Scientist: The target is a nucleotidyltransferase domain-containing protein from Methanobrevibacter, with this sequence: MSRRIEIAKNFAREMKSEKIGRMILFGSVARGDDHSHSDIDILVVSNHRKEIWPKISHIIADTVMNEGELLSVHVMPENIFNETRDYSFLTNVKRRNTSRILDHVLFV

The starting minibinder is: MPSETVQRDKSILARVYRDVKEAKAAGDPDKVREGYEILIKLERAFKSKRSKDLALIFIEAAKELL

Predicted structure:
């Protein structure tokens, strides 16, 4: 399991809360074609962006400081996520046979 | 190249943030505030939107240490 996937899983463990519906790893790390300057792309589905953003910011900063890796975290409201399920980046995440990676993101 | 600039800016932000955390652990609030203010100055100085957005994340993280 890649170091970047472990970083994403640690983010999900630390962020787990009733305020977050799901967290999805996507992008080059999820596809397995990431490079030295790639970000770790995470979608957070939540209606509580304002409340959770300070903790997200701490984890992003700590991860750059301690690991030299950048978590690129996007927070999306649940209604928007449901309405945009067929957006190409979500479609690509759902189409890849990366269920093991998605299983490591929090599902509620 | 833009990605090399962002990598350099990322490294600078991480170094300042480490100084802030070390100052907090040492119980030195003047140094904590000094580092927080440096992060703000870096955000203003950075040209790249990517680097400015990243600086804002570090400012948010450091705010709780004040």
């Amino acid at each position: 399991m890649s170091r970047r996937i472990e970083i994403a899983k640690n983010f999900a463990r630390e962020m787990k809360s009733e305020k977050i519906g799901r967290m999805i790893l996507f992008g080059s790390v999820a596809r397995g074609d990431d490079h030295s300057h790639s970000d770790i792309d995470i979608l957070v589905v939540s209606n509580h962006r304002k409340e959770i953003w300070p903790k997200i910011s701490h984890i992003i900063a700590d991860t750059v400081m301690n690991e030299g890796e950048l978590l690129s975290v996007h927070v999306m409201p649940e209604n928007i996520f449901n309405e945009t399920r067929d957006y190409s980046f979500l479609t690509n995440v759902k189409r890849r046979n990366t269920s093991r990676i998605l299983d490591h993101v929090l599902f509620v | 190249m833009p990605s090399e600039t962002v990598q350099r800016d990322k490294s600078i932000l991480a170094r300042v943030y480490r100084d802030v955390k070390e100052a907090k652990a040492a119980g030195d609030p003047d140094k904590v505030r000094e580092g927080y203010e440096i992060l703000i100055k870096l955000e203003r100085a950075f040209k790249s939107k990517r680097s400015k957005d990243l600086a804002l994340i570090f400012i948010e993280a450091a705010k709780e240490l004040l």

All structures and binding effects here are computed predictions, not measurements.

What happens with A61T, in the binder's third helix?

Colleague: The predicted effect is strongly negative. Binder A61 only grazes target S57, H58 and A61. Threonine presses against target H58, while binder Y17 loses its hydrogen bonds to target H58 and D62, and binder E60 comes away from target S57. The branched side chain probably crowds a tight spot and disturbs the surrounding fit. The starting design remains the template for the next candidate.

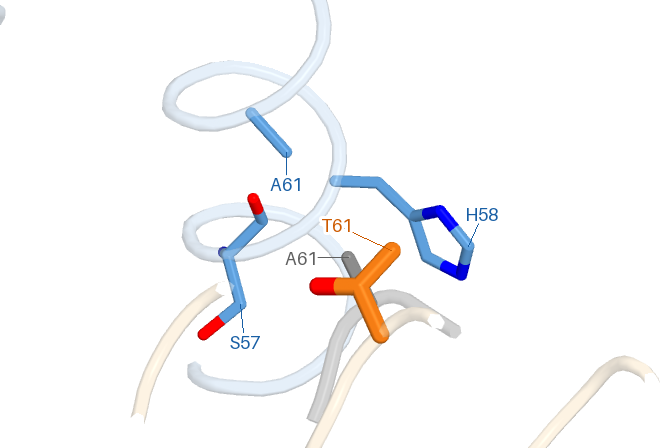
A61T beside target S57, H58 and A61, with the old side chain in gray, the new one in orange and target residues in blue. Throughout, dashed lines are the polar contacts of just the one model drawn; only those that persist from model to model count as bonds in the text.

Scientist: How does E60R fare, one position earlier?

Colleague: It has a large negative predicted effect and is dropped. Glutamate and arginine both lie against target P54 and S57, so the contacts don't explain the difference. The charge reversal may be unfavorable near target K55, or the longer side chain may fit less well.

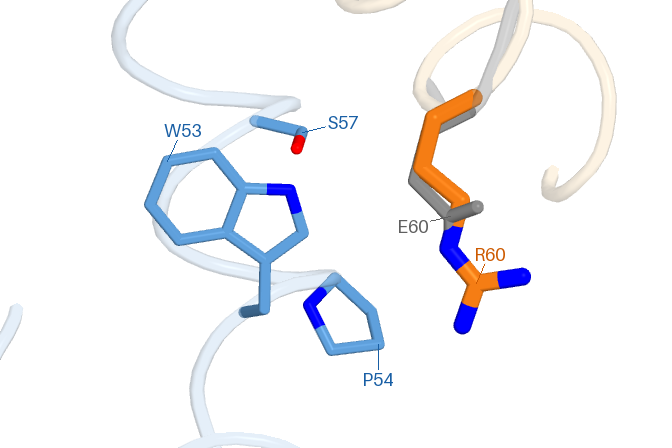
E60R with target W53, P54 and S57.

Scientist: What about R18W, in the binder's first helix?

Colleague: That candidate is also strongly negative in the prediction, so arginine stays. Binder R18 rests on target M65 and hydrogen-bonds to its backbone. Tryptophan still meets that methionine but makes no such bond. A broad, rigid ring may be a poor substitute here for a flexible, positively charged chain.

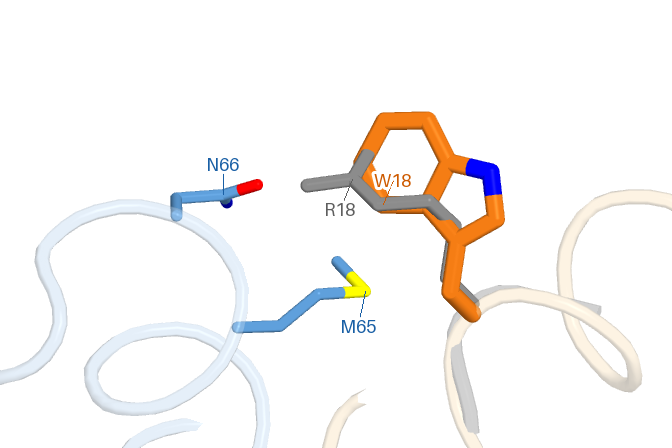
R18W alongside target M65 and N66.

Scientist: F58Y adds a hydroxyl to a ring in the binder's third helix. What does it do?

Colleague: Its predicted effect is sharply negative, and the template keeps phenylalanine. Binder F58 covers target A61 and V64, a nonpolar patch on a helix. The tyrosine candidate cannot be placed reliably, so its contacts are unknown. One plausible cost is burying a hydroxyl where it has neither room nor a hydrogen-bonding partner.

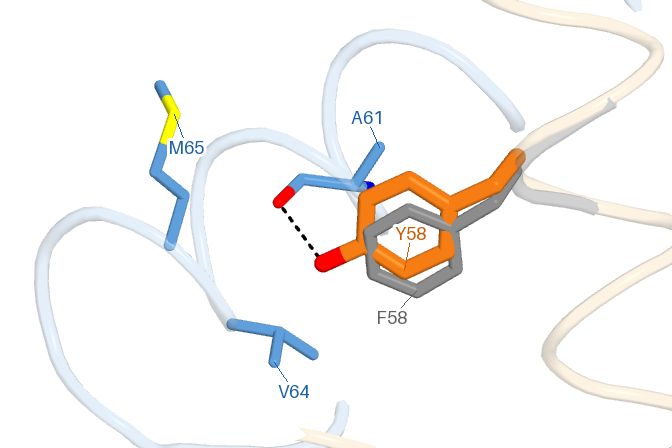
F58Y with target A61, V64 and M65.

Scientist: And K10F, back in the first helix?

Colleague: The prediction is negative by a wide margin, so the change is discarded. Binder K10 lies along target V64 and hydrogen-bonds to the backbone of target G68, in a loop. The modelled arrangement with phenylalanine is too uncertain to interpret, though the ring might be too wide for the space lysine occupies.

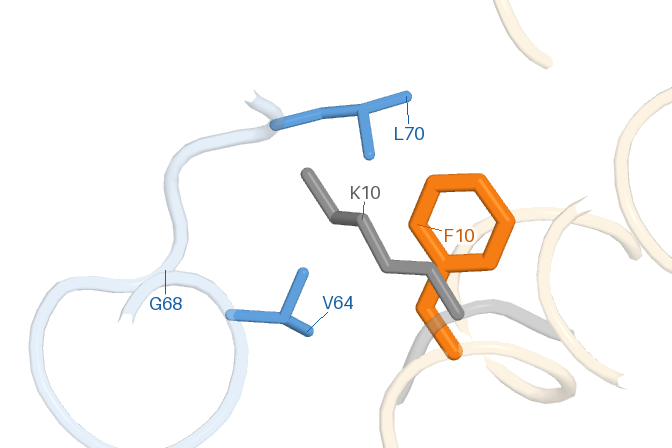
K10F near target V64, G68 and L70.

Scientist: What comes of E64Q, near the binder's C-terminus?

Colleague: The predicted effect is positive, and this candidate becomes the template. Binder E64 hardly reaches target P54, whereas glutamine settles against it and hydrogen-bonds to its backbone. An amide can donate a hydrogen bond to a carbonyl, which a carboxylate cannot. The change also removes a negative charge, so this comparison alone doesn't tell us which difference matters.

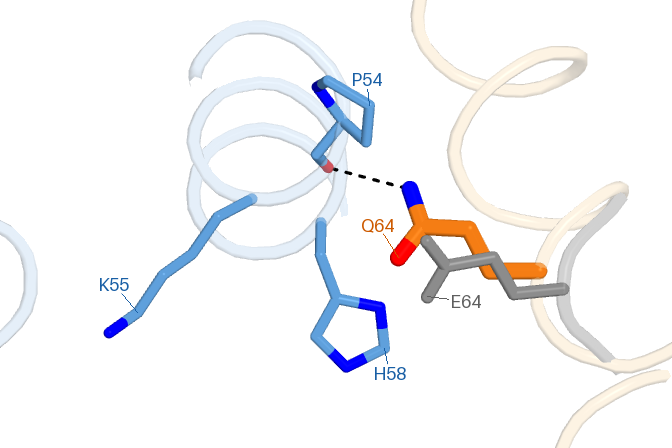
E64Q beside target P54, K55 and H58.

Scientist: Suppose that glutamine is then shortened, with Q64A?

Colleague: The predicted effect is roughly neutral, and the template retains Q64. Alanine has no lasting contact with the target, giving up the packing and backbone bond at target P54 at little apparent cost. That suggests the earlier gain comes mainly from removing glutamate. A new hydrogen bond in a model need not be the reason a design improves.

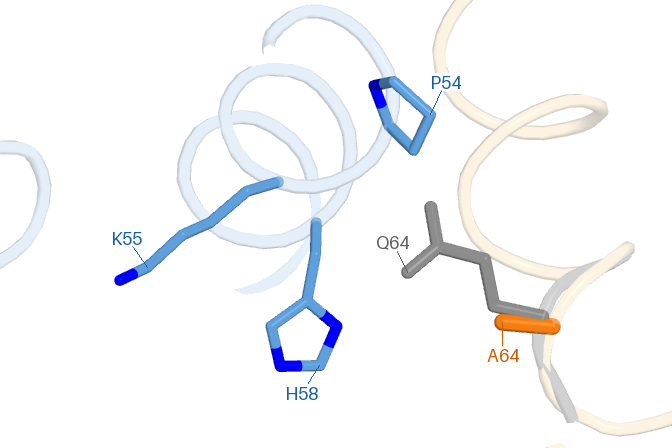
Q64A with target P54, K55 and H58.

Scientist: How does the binder take A61H?

Colleague: With a heavily negative predicted effect, so alanine stays. There is no trustworthy placement for the histidine candidate. Alanine sits just within reach of target S57, H58 and A61, and since threonine and histidine both fare badly, I infer that this position has little room for anything larger.

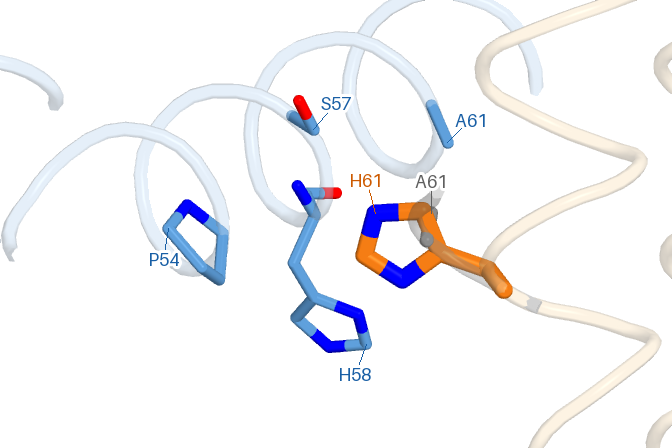
A61H with target P54, S57, H58 and A61.

Scientist: What does V6F do, early in the binder's first helix?

Colleague: It has a large positive predicted effect. Binder V6 makes no consistent contact with the target, but phenylalanine reaches target L70 in a loop. The ring probably shields some of that leucine's nonpolar surface from water, extending the interface to a spot valine is too short to cover. The template now carries F6 along with Q64.

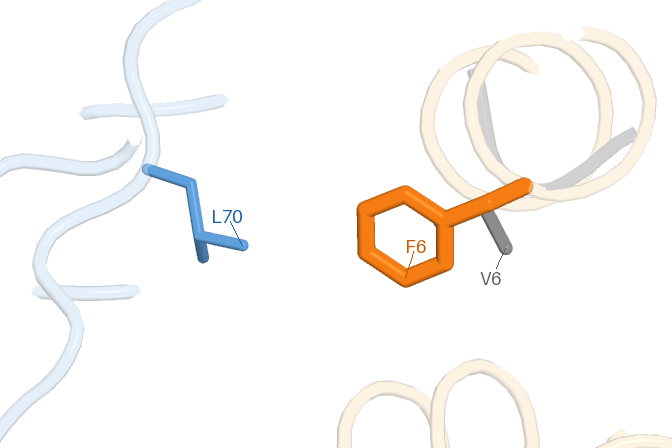
V6F next to target L70.

Scientist: On that template, what is the result of R18K?

Colleague: Essentially neutral in the prediction, so R18 is kept. Lysine still leans on target M65 but lacks arginine's bond to its backbone, which makes that bond look dispensable. Tryptophan lacks it too and fares far worse, so the likelier requirement is a flexible chain, a positive charge, or both.

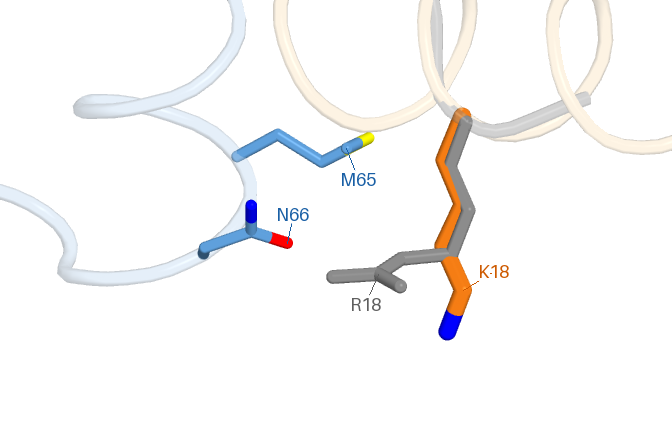
R18K beside target M65 and N66.

Scientist: What about L54Y, in the binder's third helix?

Colleague: The predicted effect is strongly negative, and the change is not adopted. Binder L54 only brushes target L70. Tyrosine packs against that leucine and hydrogen-bonds to the backbone of target L71, which looks attractive and doesn't account for the outcome. Accommodating the long, rigid side chain may cost more than those contacts return.

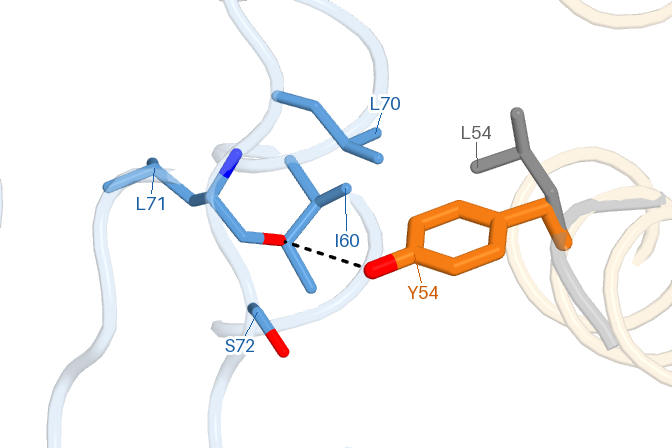
L54Y with target I60, L70, L71 and S72.

Scientist: And L54M at the same position?

Colleague: That comes out about neutral for predicted binding, leaving leucine in the template. Methionine also makes fuller contact with target L70, without tyrosine's penalty, perhaps because it is slimmer and can bend. In neither candidate does closer contact from this position bring an advantage.

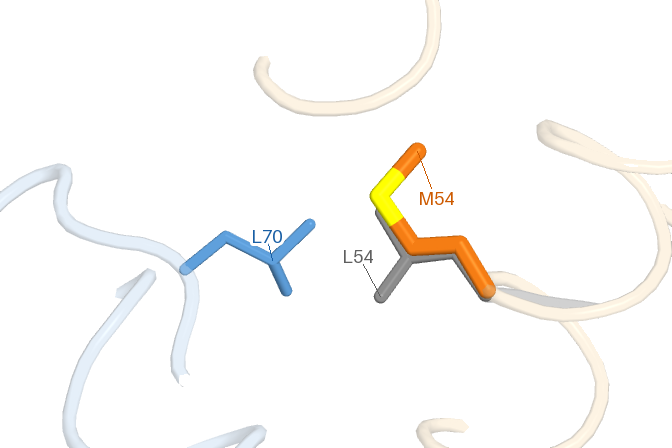
L54M alongside target L70.

Scientist: How does Y17N turn out, in the binder's first helix?

Colleague: A large negative effect is predicted, so tyrosine remains. Binder Y17 lays its ring over target A61 and M65 and hydrogen-bonds to target H58 and D62. Asparagine retains only the contact with target M65. It seems too small to span this stretch of helix, giving up both nonpolar coverage and polar contacts.

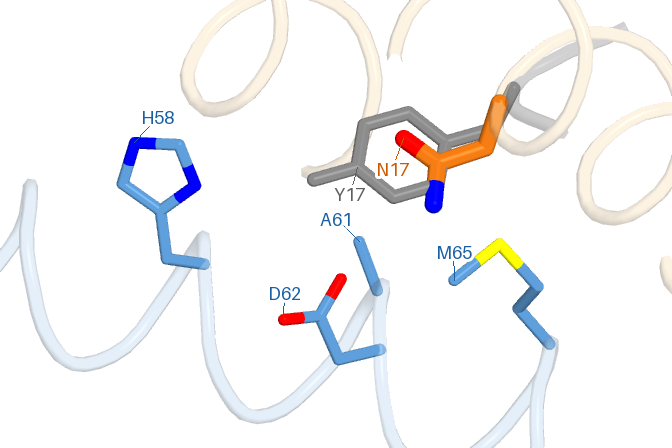
Y17N with target H58, A61, D62 and M65.

Scientist: What if the change is Y17F?

Colleague: Then the predicted effect is close to neutral, and the template is unchanged. Phenylalanine preserves the packing on target A61 and M65 but cannot make tyrosine's hydrogen bonds. Meanwhile, binder K21 and Q64 gain hydrogen bonds to target H58, and binder A61 closes against it. The ring appears to matter more than the hydroxyl, although those new contacts may compensate.

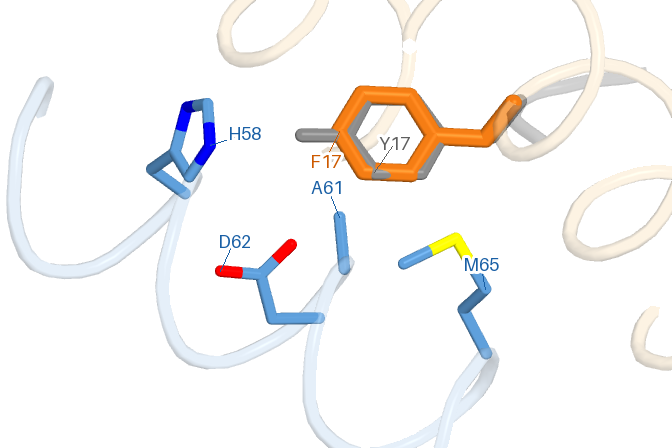
Y17F beside target H58, A61, D62 and M65.

Scientist: And a larger ring, with Y17W?

Colleague: Again the prediction is about neutral, so tyrosine keeps its place. Tryptophan spreads across target H58, A61 and M65 and hydrogen-bonds to target D62, while binder K21 takes over the hydrogen bonding to target H58. The site apparently has room for extra bulk but does not reward it.

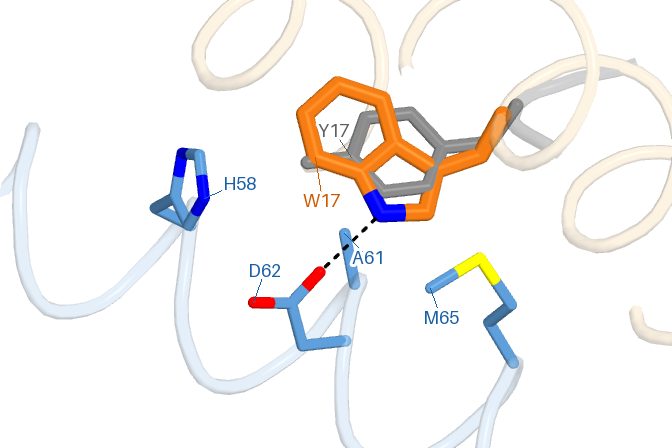
Y17W near target H58, A61, D62 and M65.

Scientist: What happens with K10I?

Colleague: Its predicted effect is negligible, and K10 stays. Isoleucine merely skims target V64 and L70 and loses lysine's bond to the backbone of target G68. Binder Y17 also loses its bond to target H58. Lysine's contacts therefore seem optional, and phenylalanine's trouble here may lie in its shape, though that candidate comes from an earlier template.

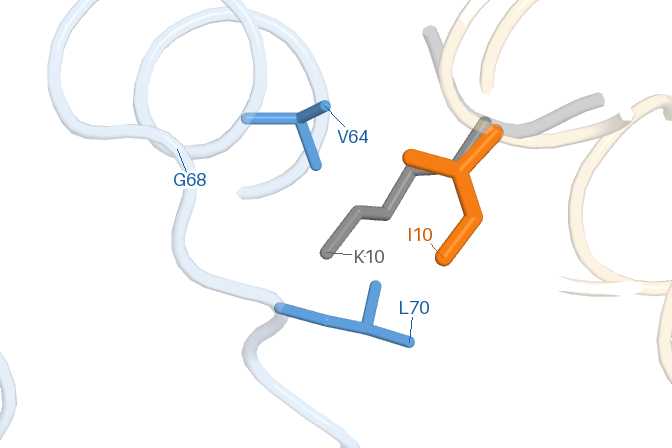
K10I with target V64, G68 and L70.

Scientist: How about K49P, in the binder's third helix?

Colleague: No appreciable effect is predicted, and the template keeps lysine. Neither residue holds a contact with the target. Proline often disrupts helices because its backbone nitrogen cannot donate a hydrogen bond, but this position is probably near enough to the start of the helix to tolerate it.

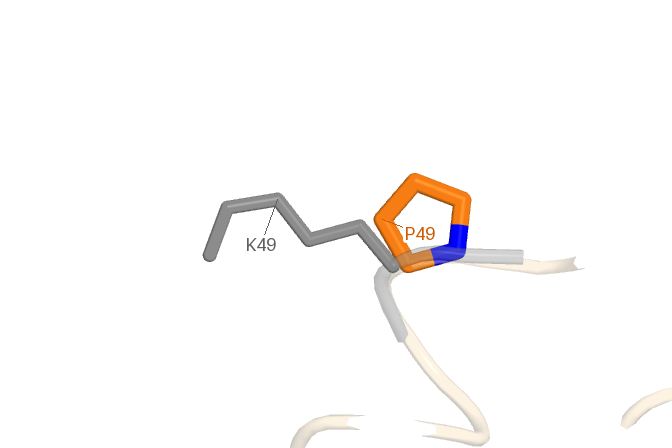
K49P, with no target residue near enough to be drawn.

Scientist: What does Y17H give?

Colleague: A broadly neutral predicted effect, so Y17 is retained. Histidine sits against target A61 and M65 and hydrogen-bonds to target D62. The bond to target H58 is gone, and binder A61 now rests against that residue. With phenylalanine, tryptophan and histidine all tolerated, unlike asparagine, an aromatic ring looks like the shared requirement.

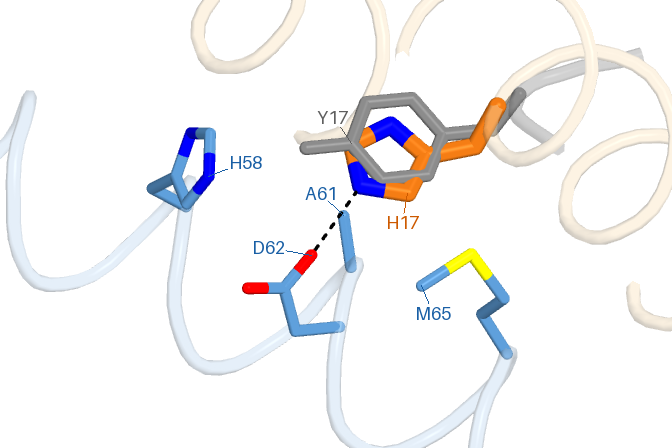
Y17H alongside target H58, A61, D62 and M65.

Scientist: Which design is best overall?

Colleague: The one carrying V6F and E64Q, whose combined predicted effect relative to the start is strongly positive. Its interface is modelled with confidence, and its sequence is: MPSETFQRDKSILARVYRDVKEAKAAGDPDKVREGYEILIKLERAFKSKRSKDLALIFIEAAKQLL

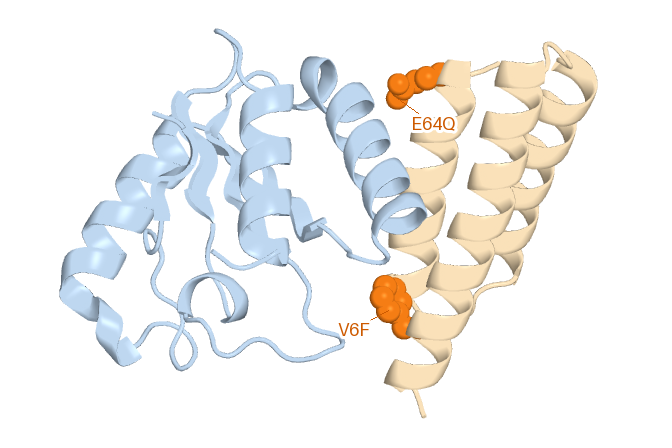
The whole final complex, with the target in pale blue, the binder in pale orange and the side chains changed by V6F and E64Q as orange spheres.

Scientist: So what does this target want from a binder?

Colleague: The predictions favor nonpolar coverage of the target helix running from W53 to N66, extended to the nearby loop. Binder I57 lies against target W53, S57 and I60, and binder F58 covers target A61 and V64. An aromatic ring at binder position 17 spans target A61 and M65, while phenylalanine at binder position 6 reaches target L70.

Around that core, the models place salt bridges from binder K21 to target D62 and from binder R50 to target D39, with binder Q7 against target H37. No candidate tests those binder positions or I57. Elsewhere on the binder, the predictions favor small alanine at 61, glutamate over arginine at 60, arginine or lysine at 18, and uncharged glutamine or alanine at 64. Lysine or isoleucine serves at 10, and leucine or methionine at 54.

They disfavor enlarging binder A61, adding a hydroxyl to F58, replacing the ring at 17 with a short polar chain, and the bulky aromatics tried at 10, 18 and 54. Overall, predicted binding seems to depend more on side chains of suitable size, shape and charge than on any single hydrogen bond.